# Substitutions in a minibinder against a Tremellales HNH nuclease domain-containing protein

The surface this binder covers is built from helices and a short loop. The helices present two tryptophans and a tyrosine among polar side chains, while a glutamate, a glycine and an aspartate form an acidic stretch around the loop. It belongs to an HNH nuclease domain-containing protein from Tremellales.

Target sequence: MSPSPKTTDEIASHLFARSPPPLEPGTRVYAPELTKPIAGLKEHMYVIAALHLANDDIHHCHLIAQDNEGDTTANLLHATLHRREGDYWNSKYWWSNVRSHPLIPSTSDAKSFVDSCETVKKNREDDTKMRERQWDELKKIVEWTRSNYKS

The binder is a 71-residue minibinder with two main helices.

Starting sequence: SMSDPELRAEIAETKRQIRGLFDQEMVAFHRYKANRGRDDEAVAADAALRDALHAQILELWDYKDSLEAQL

Structure prediction before any mutation:
């Protein structure tokens, strides 16, 4: 697409147009050309972090979450990014620091999903349903942060 | 017993120590993933290192919580 997406809506639409990504995207950023545009958005840092996470940009999401340790939404982003990089112990550690959040039915459910991701990866099972759940989760994180945080 | 300024200083130092341990854990994690399926001895060494780092993080986090509870 030319021109490149520039607004929050254009970037979100571009990222979420793809098929559900892997549970563990590895070190590869999905659209590395979007890293700077995302960082430069006039949005709250948690919206920016959520878009980085949706772009498979674990590193840039991590920087924001780490700088805001203790905040419930930052801890949720922290837990989610570690699940996606395959650091399941660290993900559950950060979920324990969330307690409750409108984005999840319970901390127990969130940790159970982490365990399911670890199991399916270890056993090399079909993860289609779990990738779909993850993608829905990431869409909801972006939508919720946009609605609840202003820059 | 510590005063509030002493507690806050100790909390800040404990947070720095926890962050340092998380940084080491992440290095070990990435090395572990890179060697999985290639070097079983290196994988086992990094798994053991990560276990030790996890135990230290939990201990320091519990200590930090205990200090915060005194404020």
């Amino acid at each position: 697409m030319s021109p490149s997406p520039k607004t929050t809506d254009e970037i979100a639409s571009h990222l979420f147009a793809r098929s559900p990504p892997p549970l563990e995207p590895g070190t590869r950023v999905y659209a590395p050309e979007l890293t700077k545009p995302i960082a430069g958005l006039k949005e709250h840092m948690y919206v920016i972090a959520a878009l980085h996470l949706a772009n498979d940009d674990i590193h840039h999401c991590h920087l924001i979450a780490q700088d805001n340790e203790g905040d419930t939404t930052a801890n949720l982003l922290h837990a989610t990014l570690h699940r996606r990089e395959g650091d399941y112990w660290n993900s559950k550690y950060w979920w324990s620091n969330v307690r409750s959040h409108p984005l999840i039915p319970s901390t127990s459910d969130a940790k159970s999903f982490v365990d399911s991701c670890e199991t399916v990866k270890k056993n090399r099972e079909d993860d289609t349903k779990m990738r779909e759940r993850q993608w829905d989760e990431l869409k909801k994180i972006v939508e919720w942060t946009r609605s609840n945080y202003k820059s | 017993s510590m005063s509030d300024p002493e507690l806050r200083a100790e909390i800040a130092e404990t947070k720095r120590q926890i962050r340092g341990l998380f940084d080491q854990e992440m290095v070990a994690f990435h090395r572990y993933k890179a060697n999985r399926g290639r070097d079983d001895e290196a994988v086992a060494a990094d798994a053991a290192l990560r276990d030790a780092l996890h135990a230290q993080i939990l201990e320091l986090w519990d200590y930090k919580d205990s200090l915060e509870a005194q404020l």

Every structure and binding outcome here comes from a computational prediction, and none from a laboratory measurement. Each design makes one substitution in the working design, the best sequence up to that point, and is compared with it.

## F29L

Binder F29, in the first helix, becomes leucine, which is hydrophobic but has no ring. The starting design cannot be placed reliably on the target, so the partners of F29 are unknown. Predicted affinity falls. The variant's placement is also uncertain, and the start remains the working design.

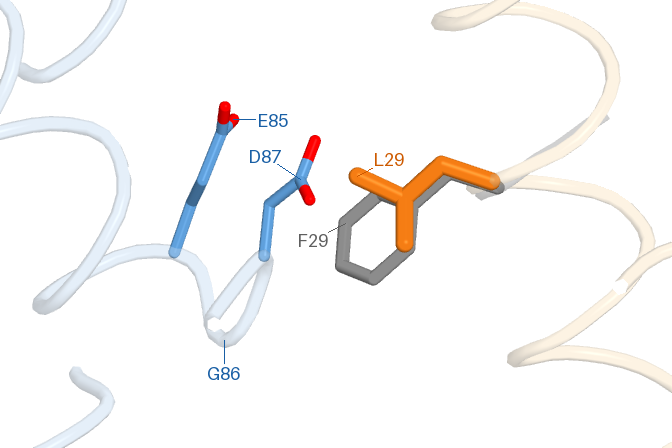
F29L, with the old side chain in gray, the new one in orange, and target E85, G86 and D87 in blue. These views use one predicted model apiece and draw its polar contacts as dashes; the text follows the consensus of the predictions, so the two can differ.

## F29R

The same phenylalanine gives way to arginine, which is long and positively charged. The predicted effect is negative. No dependable binding arrangement emerges to explain why, and F29 stays.

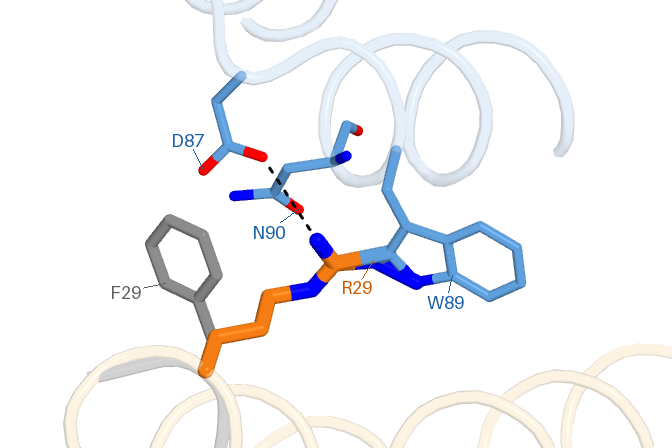
F29R near target D87, W89 and N90, with the old binder laid onto the new pose.

## R50K

In the binder's second helix, R50, whose contacts are likewise unresolved, becomes lysine. Predicted affinity falls, so arginine is kept. Positive charge alone may not be enough here, though the complex is too uncertain to show it.

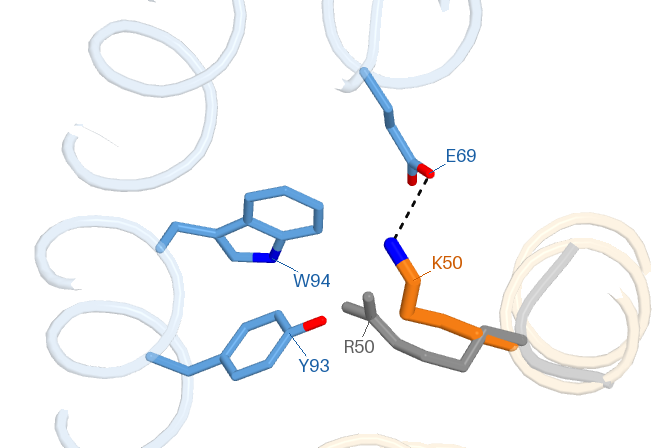
R50K with target E69, Y93 and W94, the old binder superimposed on the new pose.

## F29T

Threonine, small and polar, replaces binder F29, whose partners remain unknown. Predicted affinity drops, and the working design is unchanged. There are no trustworthy contacts from which to draw a reason.

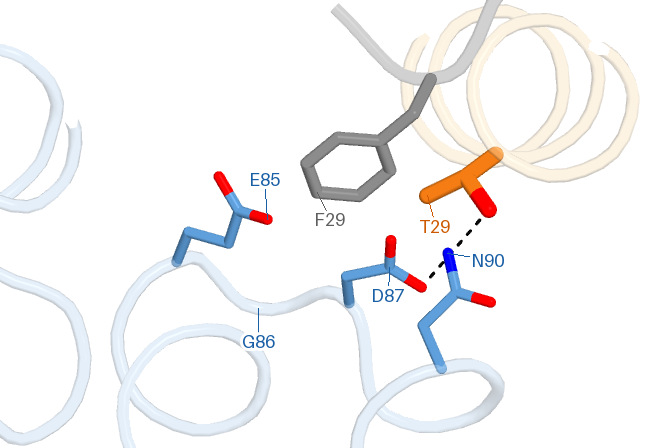
F29T beside target E85, G86, D87 and N90.

## H54W

Binder H54, in the second helix and without assignable partners, is enlarged to tryptophan. This has a negative predicted effect. The model still cannot settle where the binder sits, and the substitution is dropped.

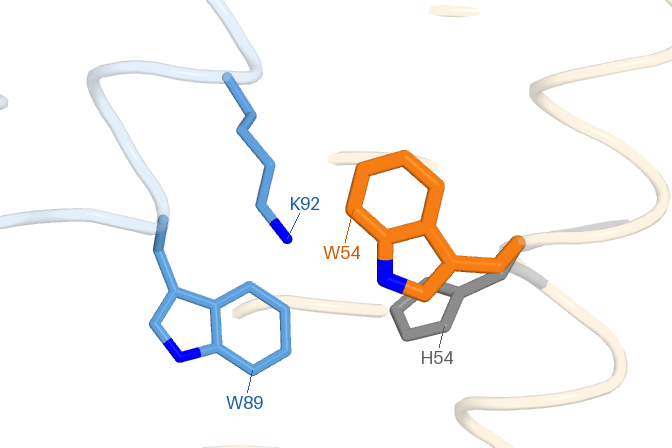
H54W with target W89 and K92, the old binder overlaid on the new pose.

## H54I

The same histidine becomes isoleucine, exchanging a polar ring for a branched hydrocarbon. Predicted affinity falls, and H54 stays. With both complexes uncertain, the cause remains open.

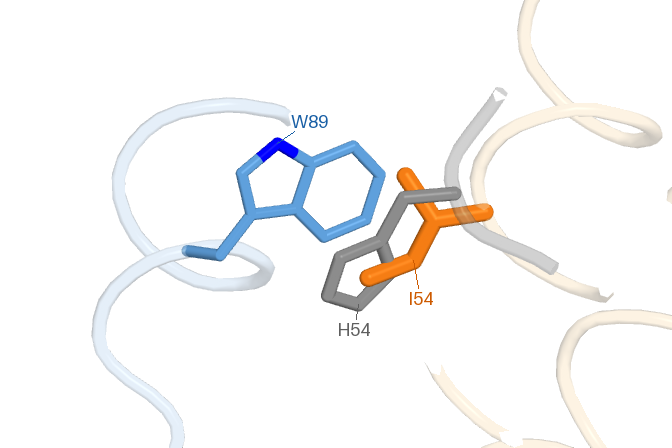
H54I next to target W89.

## L58W

One turn further along the second helix, binder L58, also without known contacts, becomes tryptophan. The predicted effect is negative, so leucine is retained. The large ring may be hard to accommodate, but no reliable structure confirms this.

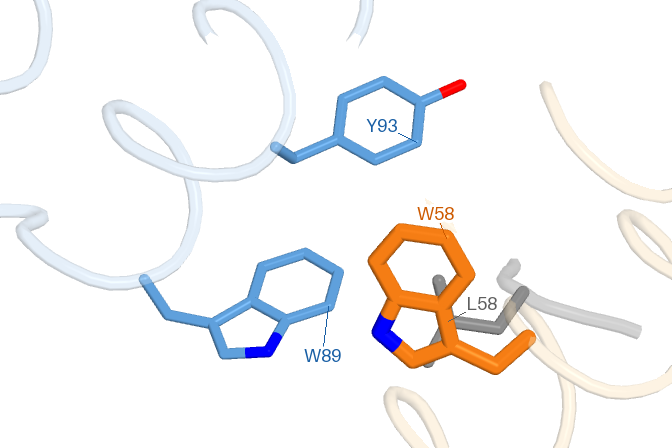
L58W with target W89 and Y93.

## F29V

Valine, a short hydrophobic residue, takes the place of binder F29 in the still unplaced starting design. Predicted affinity falls, the placement stays doubtful, and F29 is kept. Since leucine, arginine, threonine and valine all trail phenylalanine, its aromatic ring may matter.

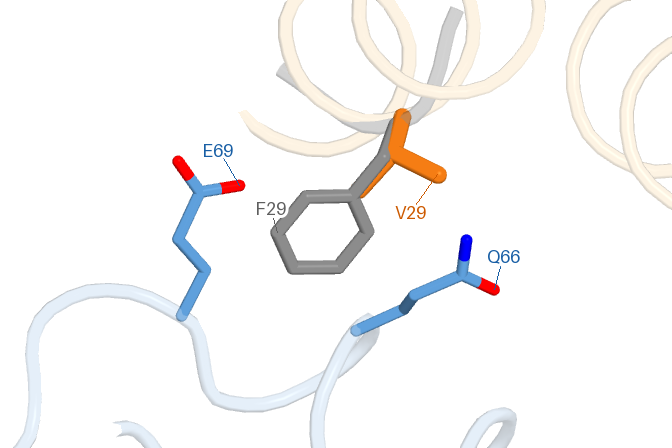
F29V with target Q66 and E69, the old binder aligned to the new pose.

## E25D

Binder E25, in the first helix and with undetermined partners, becomes aspartate, which has the same charge and is one carbon shorter. Predicted affinity rises sharply, and this becomes the working design.

The binder now takes a well-defined position on the target, with D25 close to target D87. Two neighboring negative charges would ordinarily repel, so this contact does not explain the gain. One possibility is that the shorter side chain is easier to fit beside the acidic loop. Even a conservative substitution can change a prediction greatly.

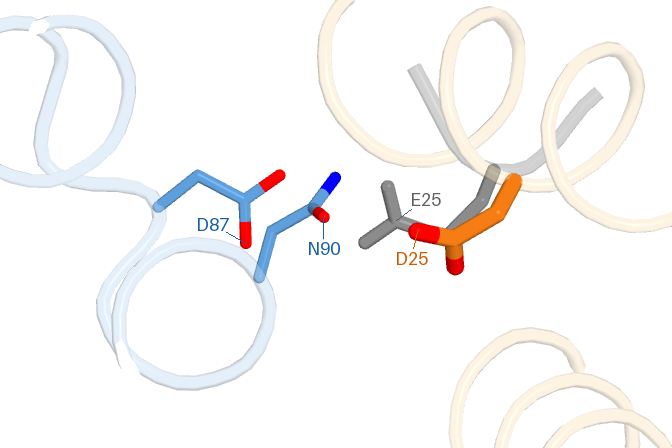
E25D near target D87 and N90.

## A52V

Binder A52, in the second helix, has no consistent contact with the target and is changed to valine. Predicted affinity is about the same. Valine finds no partner either, which probably explains the indifference, and alanine stays.

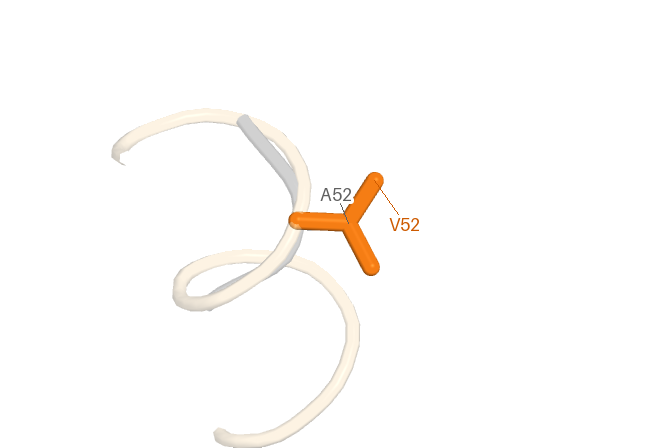
A52V, with no target residue close enough to be drawn.

## I18M

In the binder's first helix, I18 only grazes target Y93. It is replaced by methionine. The predicted effect is positive, and I18M joins E25D in the working design.

M18 also just brushes Y93, while binder F22 loses its packing against target W89, so the contacts offer no clear reason. Methionine is more flexible than isoleucine and generally suits a helix better, which might help the binder settle.

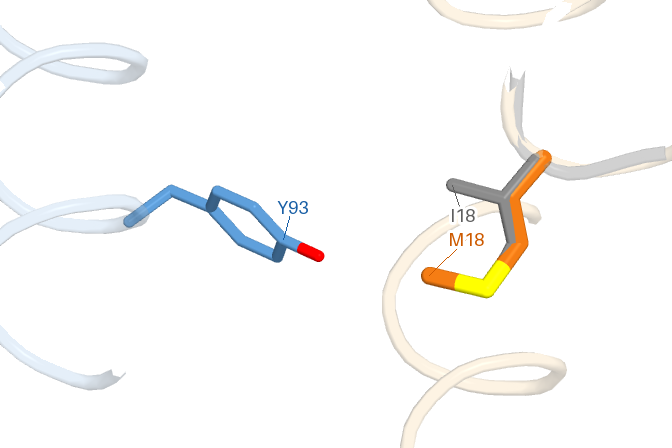
I18M beside target Y93.

## F29T with D25 and M18

Threonine is tried again at binder position 29, where the phenylalanine can now be seen lying against target E85, G86 and D87. Predicted affinity falls steeply, and the binder no longer has a reliable placement. Glycine has no side chain, so the loop around G86 likely offers exposed backbone that a broad ring can cover and threonine cannot. F29 is retained.

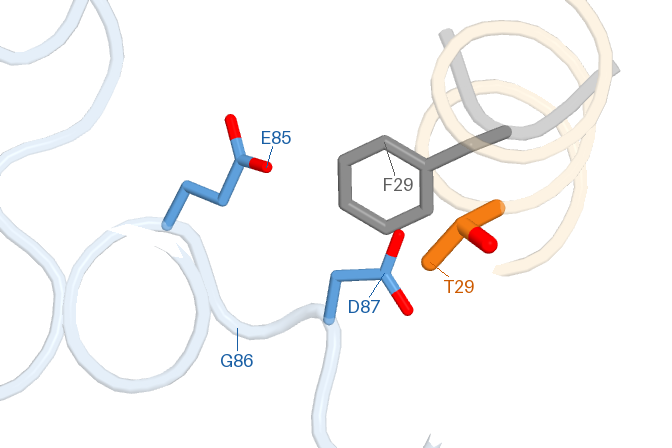
F29T with target E85, G86 and D87.

## W61T

Binder W61, in the second helix, rests against target Y93 and forms a hydrogen bond with target N97. It becomes the much smaller threonine. Predicted affinity rises, and the substitution is carried forward.

T61 gives up the bond to N97, but both packs against Y93 and hydrogen bonds to it. Elsewhere, binder F22 gains contact with target W94, and binder L58 with Y93. Removing the bulky ring plausibly lets both helices sit closer to the aromatic patch. A residue that makes contacts of its own may still hinder its neighbors.

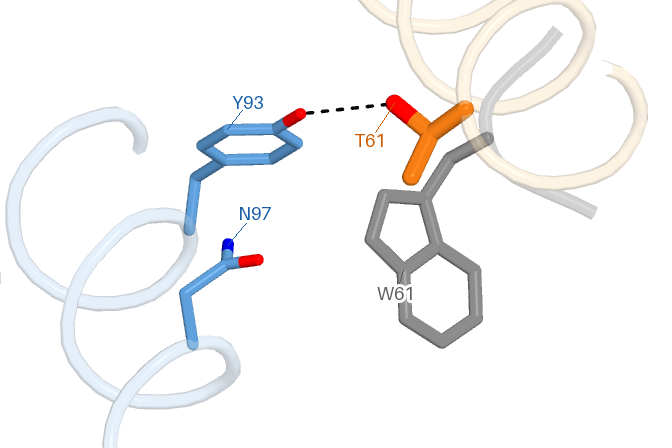
W61T with target Y93 and N97.

## R50F

Binder R50, which forms a salt bridge with target D87 in the working design, becomes phenylalanine. The predicted effect is negative, and arginine stays. The neutral ring makes no lasting contact with the target, so the lost charge pair is a likely cause. Lysine also fared worse in the starting sequence, hinting that arginine's reach or shape matters along with its charge.

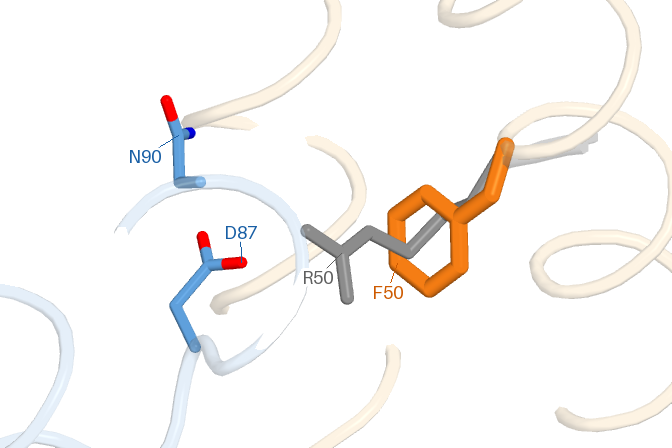
R50F near target D87 and N90.

## R36E

R36 lies in a binder loop and has no regular partner on the target. Glutamate reverses its charge. Predicted affinity hardly moves, and the substitution is not adopted. E36 does not engage the target either. A hydrogen bond from binder K33 to the backbone of target E85 disappears, which suggests that this bond contributes little.

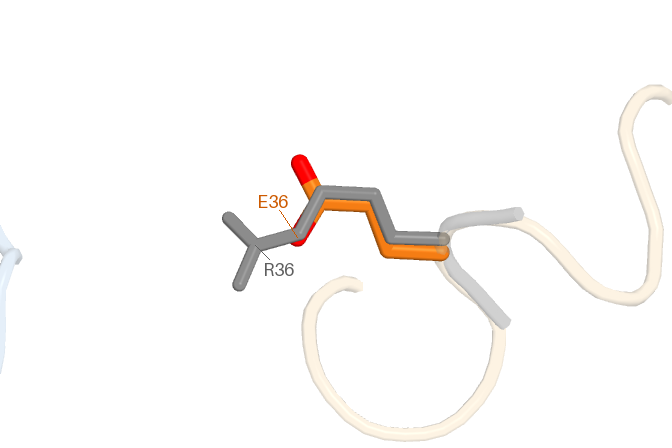
R36E, with no target residue within drawing distance.

## V43R

Binder V43, a second-helix residue with no stable target contact, becomes arginine. The predicted effect is neutral, so valine remains. R43 also stays clear of the target, and new packing between binder F22 and target N90 brings no evident benefit. Added positive charge probably needs an acidic partner within reach to be useful.

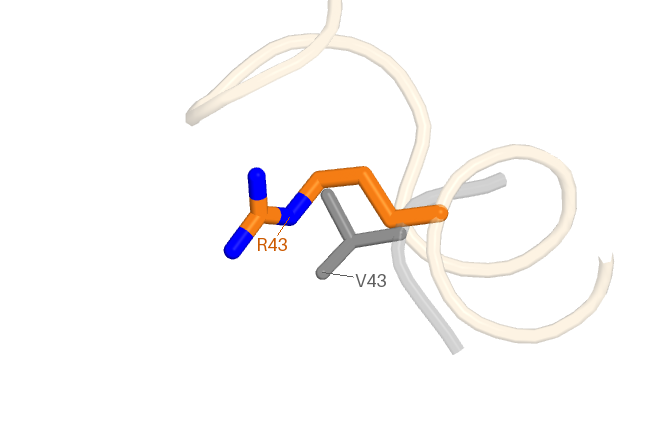
V43R, with no target residue near enough to show.

## H54I with D25, M18 and T61

Binder H54 now leans on target W89, and isoleucine is tested here again. Predicted affinity falls, as it did in the starting sequence, and histidine is kept.

I54 still touches W89, and binder F22 gains contact with that ring. However, binder L58 loses its contact with W89, and two hydrogen bonds vanish: binder R19 to target Q66, and binder D25 to target N90. The branched side chain may shift how the helices sit, at a cost spread across the interface.

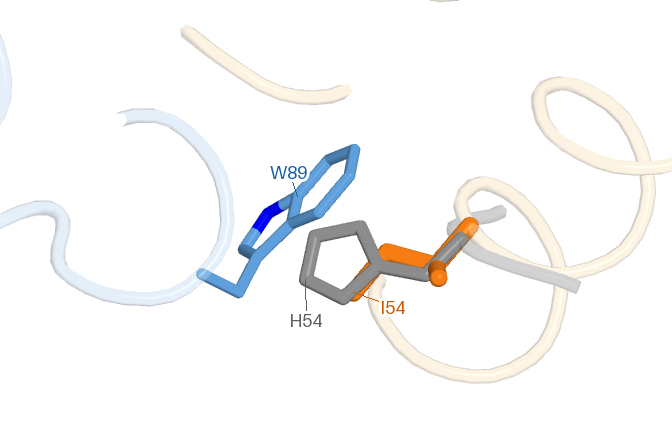
H54I against target W89.

## Q56E

Binder Q56, in the second helix, makes no persistent target contact and is swapped for the similarly sized but acidic glutamate. Predicted affinity is essentially unchanged. E56 is equally uninvolved, so the position appears to lie outside the binding face, and the working design keeps glutamine.

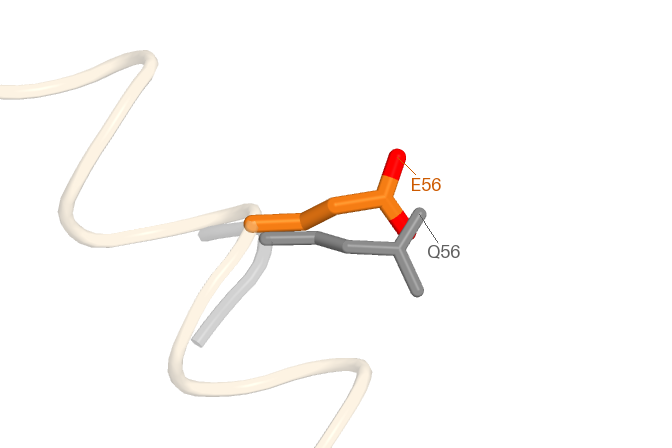
Q56E, with no target residue close enough to appear.

## F29M

Methionine replaces binder F29, which covers target E85, G86 and D87. The predicted effect is negative, and phenylalanine stays.

M29 reaches E85 and D87 but misses G86. Binder D25 also loses its hydrogen bond to target N90, while binder F22 gains packing on N90. A flexible chain seems unable to cover the loop as a flat ring does, a reading consistent with every replacement tried at this position.

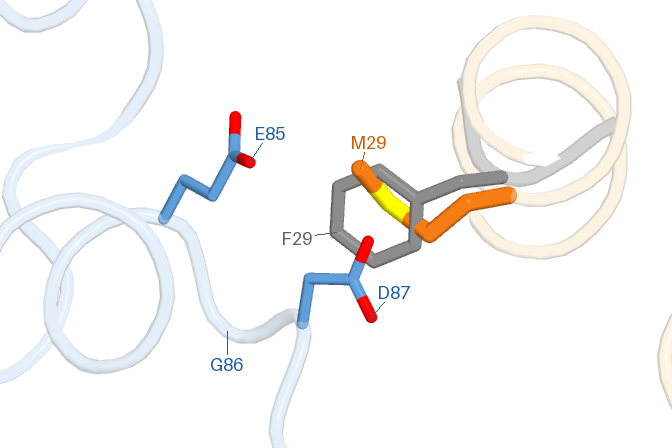
F29M with target E85, G86 and D87.

## The final design

The best design carries E25D, I18M and W61T. Its predicted affinity is far above that of the start, and its interface is modelled with confidence.

Final sequence: SMSDPELRAEIAETKRQMRGLFDQDMVAFHRYKANRGRDDEAVAADAALRDALHAQILELTDYKDSLEAQL

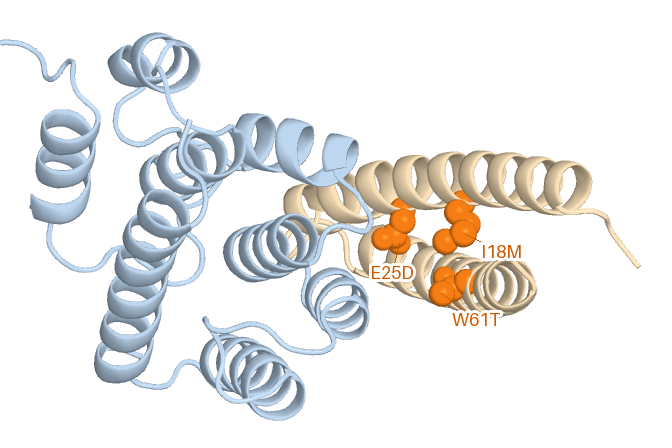
The whole final complex, with the target in pale blue, the binder in pale orange, and the side chains that differ from the start as orange spheres.

## What this target wants from a binder

At the target's acidic loop, the predictions favor phenylalanine at binder position 29, lying across E85, G86 and D87, and arginine at position 50, paired with D87. At binder position 25 they strongly prefer aspartate to glutamate. In the final design that aspartate hydrogen bonds to target N90, despite the like charge nearby.

On the aromatic patch, the favored arrangement puts binder F22 against target Y93 and W94, binder H54 against target W89, and binder I57 and L58 against both W89 and Y93. Beside Y93, a small hydrogen-bonding threonine is preferred to tryptophan at binder position 61, and methionine to isoleucine at 18. Binder R19 adds a hydrogen bond to target Q66. The roles of R19, F22 and I57 rest on modelled contacts alone, since none was varied.

The predictions argue against non-aromatic replacements at binder position 29, lysine or phenylalanine at 50, isoleucine at 54, and tryptophan at 54, 58 or 61. The substitutions tried at 36, 43, 52 and 56, away from the contact surface, leave predicted affinity about where it was.